The starting design is a 93-residue minibinder that sits against a thioesterase domain-containing protein from Halobacteria, making contact mostly through its strands.

Target sequence: MSDADVPDQTTDLLQRYVDAHGYLSWLGARVESIEYGELVMTIPFDTKLTNSGPGESNEMPARIHGGIAATLIDTTGGIALRPALDDPINGGVSTINLNVNYLRPAAGDLTATAEVIRAGTSVGVSAVTVESETPDGETKPVATGQGAYRLFRP

Starting binder sequence: RTLRDIMRVSDIPVISVSVNDLEELAEEQGKTYRELARELAERALELSEEEGQNFFVNFYKKGKMRALLPDESKFDSIDEIVDALVKLIEEVL

Co-folded model of the target and the binder:
């Protein structure tokens, strides 16, 4: 191994976790980075994820269904808490409550940034912002939320 | 107490080790982190062969985790794997 290639494959480990989950892998969810108290995840734009259903006009820009952003908030917020567990892999994180505010239509890739607000003994809280290209072509917050999670420390 | 006693093996195949436990074991056995990292690399490769899928090695301390896939196709030798594991241990300490 060269000096330039001392690998830290923590994101790859978390991606294996995501890939094993049928729903998250169908969404195309990816782990982009994990740092102290912060996790970044993405879901790439795909027409299968849009709210273009029967009877929808083709003249409107395709927009990611709000439920996709909510799923990403839930997932990103939960996984962000794993380093705070006694065992990040074998411990558990289970959603208690999820609050989501939809701010703008999402017309591009979704990028969620979760920040751990508190990791207590039994309960953790994360705040998450989702950004995307909006129909006017700018990247802006399109959803924000907060999740409360039960922590299992076996 | 042995390295196997402080390893936590999961079914997504990952071996997780607390660096606090590793530090205690090093002192108990009179071993360096490098000696323990070699044992860990050898065990990870053994488990990977037995299970047919490569195991990640993950080091953690509260608030931190760092992981490596000791895949012989990506490293020139076990010594390179061991060097990388030692660096991750030091980053988590």
């Amino acid at each position: 191994m060269s000096d330039a290639d001392v690998p830290d494959q923590t994101t790859d480990l978390l991606q294996r976790y995501v890939d094993a989950h049928g729903y998250l892998s169908w969404l195309g969810a990816r782990v982009e980075s994990i740092e102290y108290g912060e996790l970044v995840m993405t879901i790439p734009f795909d027409t299968k994820l849009t709210n273009s259903g029967p009877g929808e006009s083709n003249e409107m820009p395709a927009r990611i269904h709000g439920g996709i952003a909510a799923t990403l908030i839930d997932t990103t917020g939960g996984i962000a808490l794993r380093p705070a567990l006694d065992d990040p892999i074998n411990g558990g994180v289970s959603t208690i409550n999820l609050n989501v505010n939809y701010l703008r239509p999402a017309a591009g890739d979704l990028t969620a940034t979760a920040e751990v607000i508190r990791a207590g003994t039994s309960v953790g809280v994360s705040a998450v912002t989702v950004e995307s290209e909006t129909p006017d072509g700018e990247t802006k917050p399109v959803a924000t939320g907060q999740g409360a999670y039960r922590l299992f420390r076996p | 107490r042995t390295l196997r006693d402080i390893m936590r093996v999961s079914d997504i195949p990952v071996i997780s080790v607390s660096v606090n436990d590793l530090e205690e074991l090093a002192e108990e056995q009179g071993k360096t982190y490098r000696e323990l990292a070699r044992e860990l690399a050898e065990r990870a490769l053994e488990l990977s062969e037995e299970e047919g899928q490569n195991f990640f090695v993950n080091f953690y301390k509260k608030g931190k985790m760092r992981a490596l896939l000791p895949d012989e196709s990506k490293f020139d030798s076990i010594d390179e794997i061991v060097d990388a594991l030692v660096k991750l241990i030091e980053e988590v300490l």

All structures and binding effects here are model predictions, and experiments might show otherwise.

On strand 4, binder Ala67 forms backbone hydrogen bonds with target Gln9 and Thr10, while binder Met65 lies against target Thr10, Pro83 and Pro88. Binder Val14, Phe56, Asn58 and Ala67 gather around Leu13 on a target helix. Binder Tyr60 rests on the target's Asp86–Pro88 loop, where binder Arg8 forms a salt bridge with target Asp87.

## Variant 1

With p.Arg66Asn in strand 4, the design is about as likely to bind as the start, by the model. Asn66 still touches target Asp8 but loses the salt bridge, and new backbone hydrogen bonds to target Asp8 and Thr10 may compensate. The start remains the baseline.

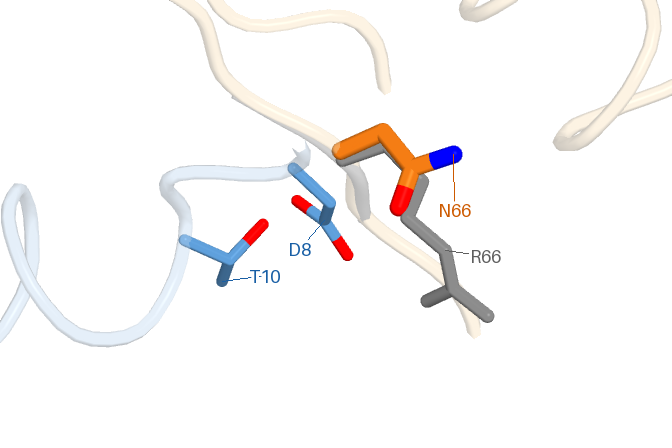
The p.Arg66Asn change beside target Asp8 and Thr10, with the old side chain gray, the new one orange and target residues blue. Each close-up shows one of several predicted models, with close polar atoms joined by dashes; a bond that most other predictions lack is treated as absent in the text.

## Variant 2

The strand 4 change p.Ala67Leu is expected to give a much weaker binder. Leucine reaches target Pro7, but the pose shifts and backbone hydrogen bonds to target Thr10 and Arg16 disappear. There is probably little room for a larger side chain where the two backbones meet.

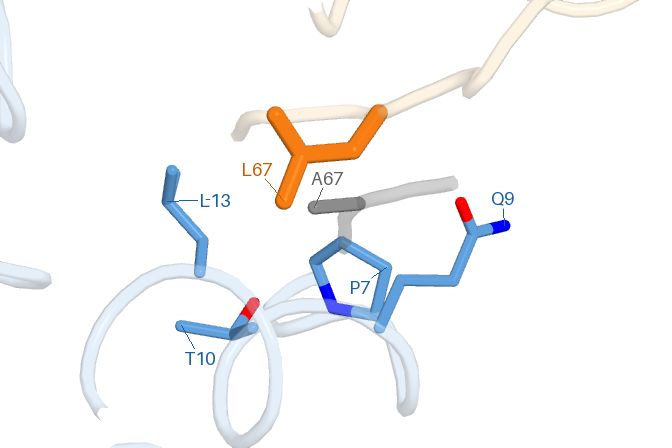
The p.Ala67Leu change among target Pro7, Gln9, Thr10 and Leu13.

## Variant 3

Combining the loop changes p.Lys62Tyr and p.Gly63Trp with p.Glu80Phe in helix 3 makes binding far less likely, by the model. No reliable pose emerges. Binder Gly63 normally bonds backbone to backbone with target Pro83, a geometry tryptophan may not allow, though its effect is not isolated.

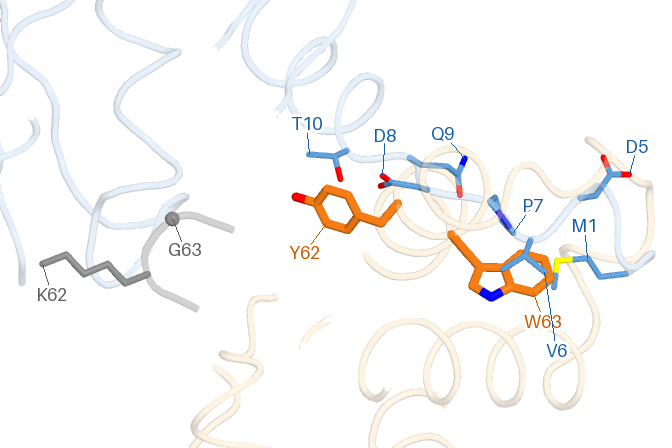
The p.Gly63Trp and p.Lys62Tyr changes laid onto the baseline pose, with target Met1 and Asp5 through Thr10.

## Variant 4

This variant carries p.Val14Tyr and p.Ser16Asn in strand 2, plus p.Arg66Asn, and is expected to be a weaker binder. Tyr14 keeps contact with target Leu13, reaches Ile89 and hydrogen-bonds to Asp87, while binder Asn16 bonds to the target's Asp86 backbone. These gains do not explain the decline. Since p.Arg66Asn alone is neutral, the strand 2 pair is the likelier cause.

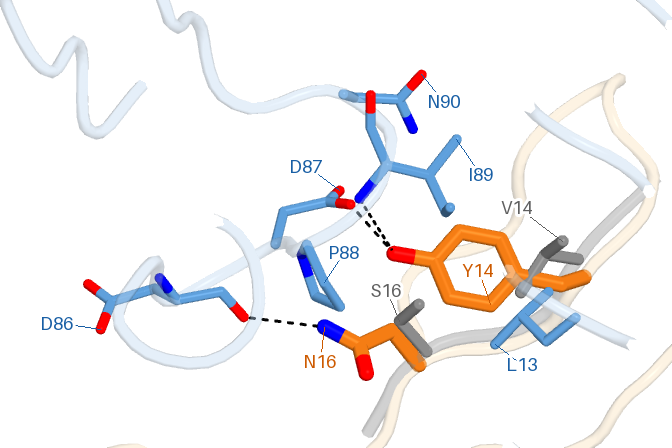
The p.Val14Tyr and p.Ser16Asn changes near target Leu13 and Asp86 through Asn90.

## Variant 5

The loop changes p.Phe75Leu and p.Asp76Glu, with p.Glu80Leu in helix 3, leave the design less likely to bind, by the model. Leu75 loses the ring's packing against target Met1 and Pro7, and the other two positions have no lasting target contact before or after. The cost could lie in that packing or within the binder itself.

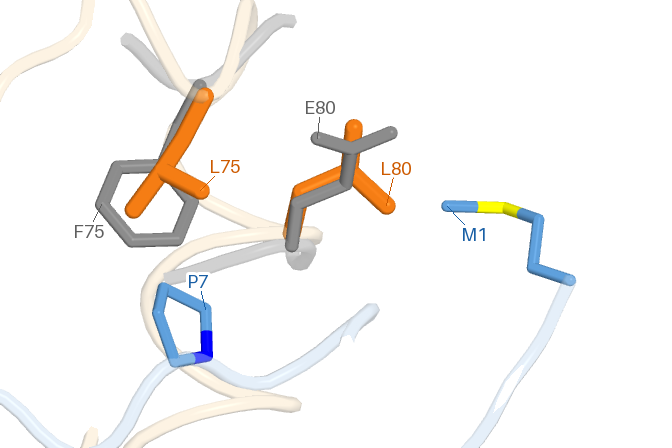
The p.Phe75Leu and p.Glu80Leu changes, with target Met1 and Pro7.

## Variant 6

A weaker binder is expected from p.Phe56Ser and p.Asn58Leu in strand 3 together with the loop change p.Asp76Asn. Binder Phe56 covers target Asp12, Leu13 and Arg16, whereas serine offers only a hydrogen bond to Arg16. Binder Leu58 adds contact with target Ile89, but binder Pro13 loses its backbone bond to target Arg16. Losing the broad aromatic surface plausibly outweighs the gains.

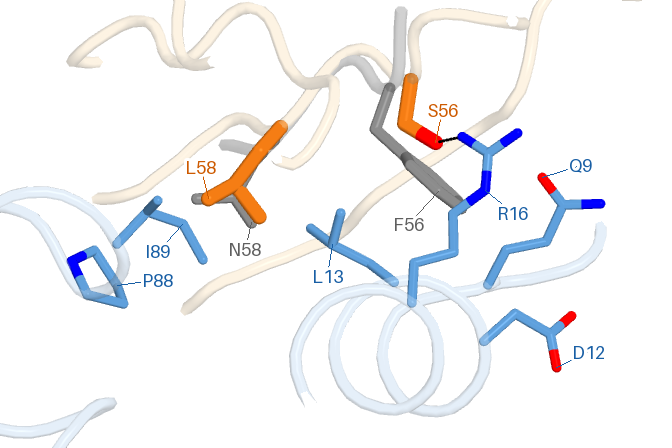
The p.Phe56Ser and p.Asn58Leu changes near target Asp12, Leu13, Arg16 and Ile89.

## Variant 7

With p.Ala67Arg in strand 4, the design is far less likely to bind, by the model. Alanine's close fit against target Gln9, Thr10 and Leu13 gives way to an uncertain placement. Both leucine and arginine fare badly here, which points to size as the problem.

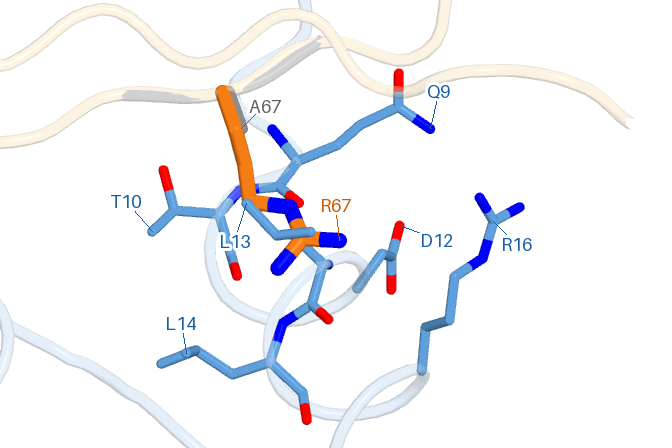
The p.Ala67Arg change laid onto the baseline pose, near target Gln9, Thr10 and Leu13.

## Variant 8

Together, p.Gln29Leu in helix 1 and the loop changes p.Glu72Lys and p.Phe75Tyr are expected to give a stronger binder. Binder positions 29 and 72 have no persistent target contact in either form, and Tyr75 trades packing against target Met1 and Pro7 for a glancing touch on Gln9. The contacts do not account for the gain. All three changes enter the baseline.

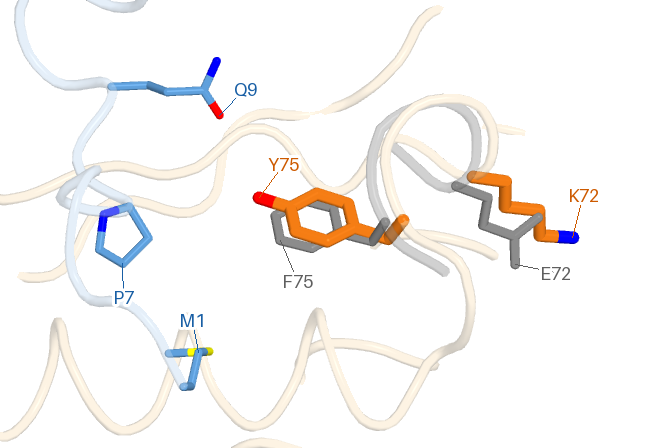
The p.Phe75Tyr and p.Glu72Lys changes, with target Met1, Pro7 and Gln9.

## Variant 9

The strand 1 change p.Arg8Pro makes binding less likely than for the new baseline, by the model. Arginine's packing and salt bridge with target Asp87 are lost, and proline only brushes Asp87 and Asn90. Lacking a backbone NH, proline may also disturb the strand.

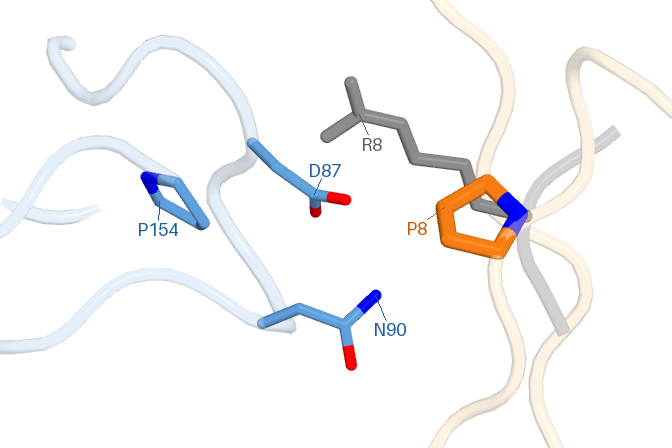
The p.Arg8Pro change near target Asp87, Asn90 and Pro154.

## Variant 10

With p.Met65Ser in strand 4 and the loop changes p.Phe55Val and p.Lys74Gln, a much weaker binder is expected. Serine cannot reproduce methionine's packing against target Thr10, Pro83 and Pro88, and backbone bonds to target Thr10 and Arg16 are lost. Binder positions 55 and 74 hardly meet the target, so the lost nonpolar bulk at 65 is the leading suspect.

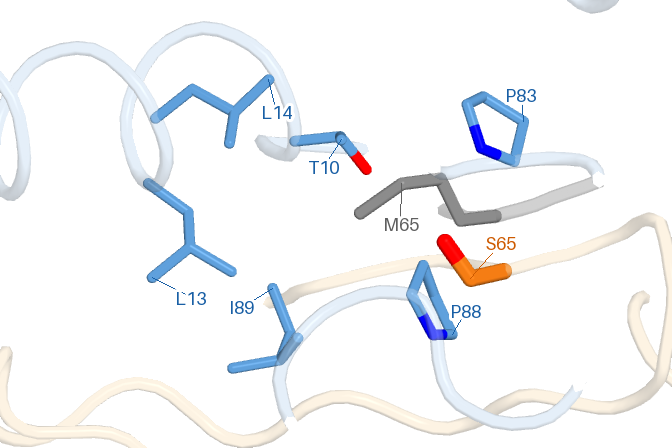
The p.Met65Ser change among target Thr10, Leu14, Pro83 and Pro88.

## Variant 11

The strand 2 change p.Pro13Gly makes the design more likely to bind, by the model. Gly13 keeps the backbone hydrogen bond to target Arg16, binder Ile12 adds another, and binder Ser10 meets target Ile89. Binder Arg8 exchanges its salt bridge with target Asp87 for a bond to the Asp86 backbone. Glycine's flexibility may let this segment settle against the target. The change joins the baseline.

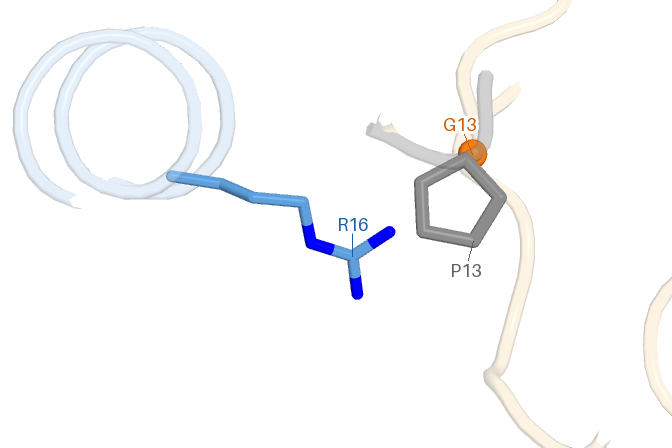
The p.Pro13Gly change beside target Arg16.

## Variant 12

With p.Arg66Tyr in strand 4, the binder is expected to be about as strong as the baseline. Packing replaces the salt bridge to target Asp8, and binder Ala67 gains a backbone bond there, while binder Arg8 loses its contacts with target Asp86 and Asp87. The charge at 66 again seems dispensable, but the baseline keeps arginine.

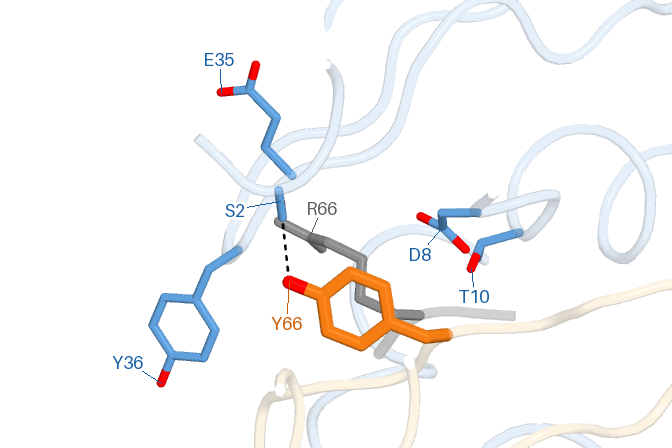
The p.Arg66Tyr change near target Asp8, Thr10, Glu35 and Tyr36.

## Variant 13

The helix 3 change p.Lys87Ile leaves binding about equally likely, by the model, and is not kept. Both side chains rest against target Val6, suggesting that this contact needs only a hydrocarbon surface, which either can supply.

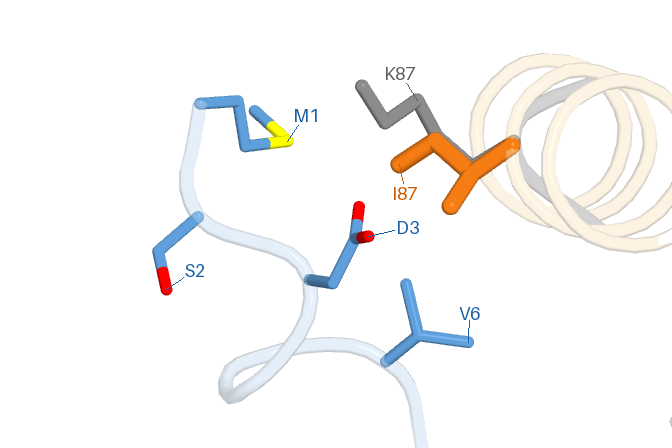
The p.Lys87Ile change near target Met1, Ser2, Asp3 and Val6.

## Variant 14

Combining p.Arg8Glu in strand 1 with p.Gly13Gln and p.Ser16Trp in strand 2 is expected to give a far weaker binder. The model cannot place it with confidence. Glutamate may be repelled by target Asp86 and Asp87, glutamine may restrict the backbone near target Arg16, and tryptophan may crowd target Ile89. These possibilities cannot be separated.

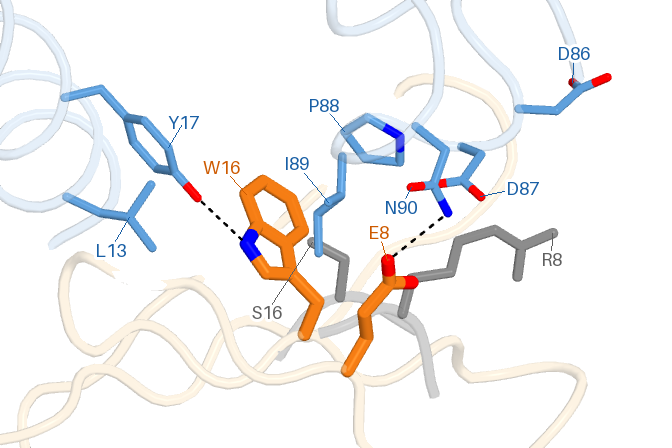
The p.Arg8Glu and p.Ser16Trp changes, with target Leu13, Tyr17 and Asp86 through Asn90.

## Variant 15

The loop change p.Lys62Met is expected to make the binder neither stronger nor weaker. Lysine only grazes target Pro83, while methionine gains a backbone hydrogen bond to target Tyr36. Neither side chain appears to contribute much, and the baseline stands.

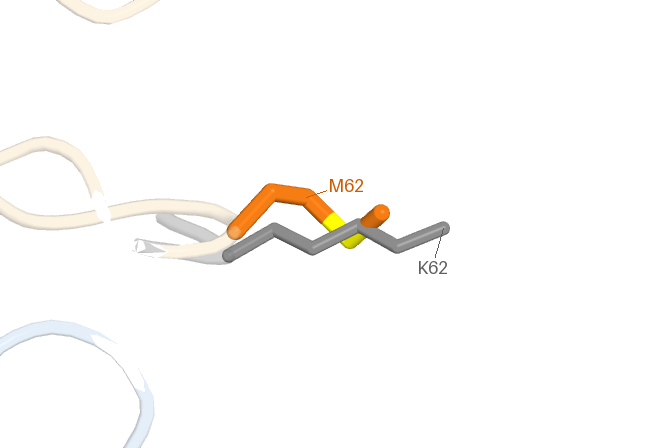
The p.Lys62Met change, with no target residue near enough to draw.

## Variant 16

With p.Tyr60Leu in strand 3, p.Met65Trp in strand 4 and p.Glu90Val in helix 3, the design is much less likely to bind, by the model. Leu60 loses tyrosine's hydrogen bond to the target's Asp86 backbone and its packing against Pro88. Binder Trp65 reaches target Pro7 and Leu13, but the pose shifts, and binder position 90 stays out of steady contact. An oversized ring at 65, the lost bond at 60, or both may be responsible.

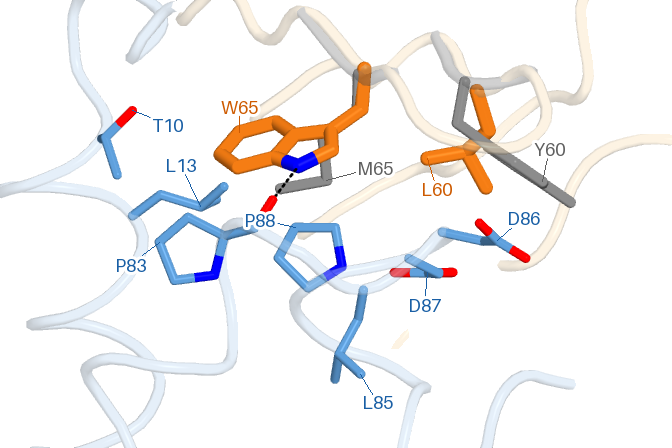
The p.Met65Trp and p.Tyr60Leu changes, with the old binder laid onto the new pose near target Thr10, Pro83, Asp86 and Pro88.

## Variant 17

The loop change p.Gln53Val, with p.Tyr60His and p.Met65Phe in the strands, leaves the design about as likely to bind, by the model. His60 preserves the bond to the target's Asp86 backbone. Binder Phe65 keeps methionine's contacts and adds target Leu13 and Ile34, while binder position 53 still only skims target Arg16. Retaining a polar ring at 60 and moderate nonpolar bulk at 65 may explain the tolerance. The baseline is unchanged.

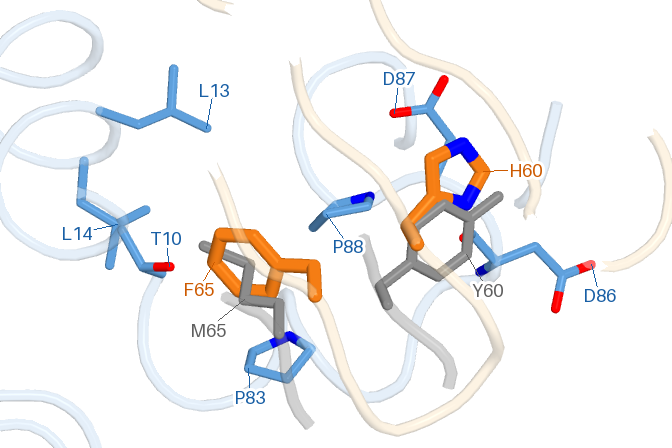
The p.Met65Phe and p.Tyr60His changes among target Thr10, Leu13, Leu14, Pro83, Asp86 and Pro88.

## Variant 18

The loop changes p.Ile12Tyr and p.Phe55Glu, with p.Val14Leu in strand 2, are expected to give a much weaker binder. No dependable pose is found. In the baseline, binder Ile12 fits against target Arg16, Tyr17 and Ile89, and binder Val14 against target Leu13 and Ile89. Larger residues may overfill this patch, or a charge at 55 may unsettle the binder's fold.

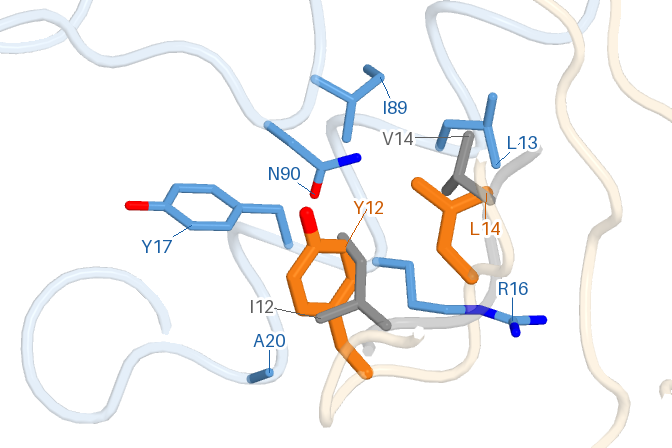
The p.Ile12Tyr and p.Val14Leu changes, with target Leu13, Arg16, Tyr17 and Ile89.

## The resulting design

The best design carries p.Pro13Gly, p.Gln29Leu, p.Glu72Lys and p.Phe75Tyr. It is expected to be a much stronger binder than the start, and its interface is predicted with confidence.

Final binder sequence: RTLRDIMRVSDIGVISVSVNDLEELAEELGKTYRELARELAERALELSEEEGQNFFVNFYKKGKMRALLPDKSKYDSIDEIVDALVKLIEEVL

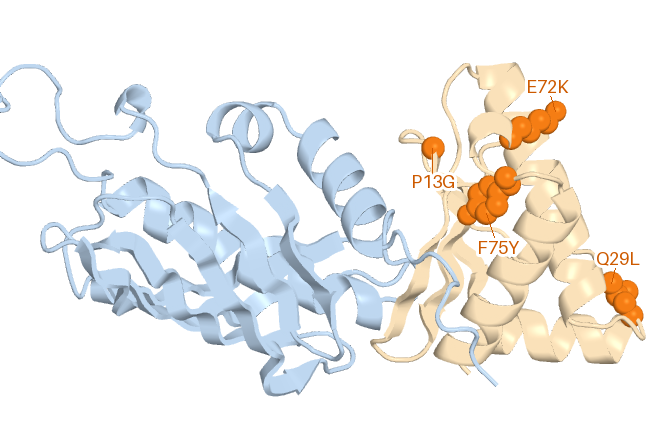
The final complex, with the target pale blue, the binder pale orange and side chains that differ from the start as orange spheres.

Against this target, the predictions favor close backbone hydrogen bonding to target Gln9, Thr10, Arg16 and Pro83, with well-fitted packing around Leu13, Pro88 and Ile89. On the binder, single changes support a small alanine at 67, glycine over proline at 13, and arginine over proline at 8.

Grouped changes more tentatively favor methionine or phenylalanine at binder position 65, a hydrogen-bonding ring such as tyrosine or histidine at 60, phenylalanine at 56, glycine at 63, and compact branched side chains at 12 and 14. Binder positions 62, 66 and 87 tolerate the single changes tried.

The predictions argue most clearly against bulk at binder position 67, and less certainly against serine or tryptophan at 65 and negative charge facing target Asp86 and Asp87. Added contacts alone do not signal better predicted binding, especially when they come with a shifted pose.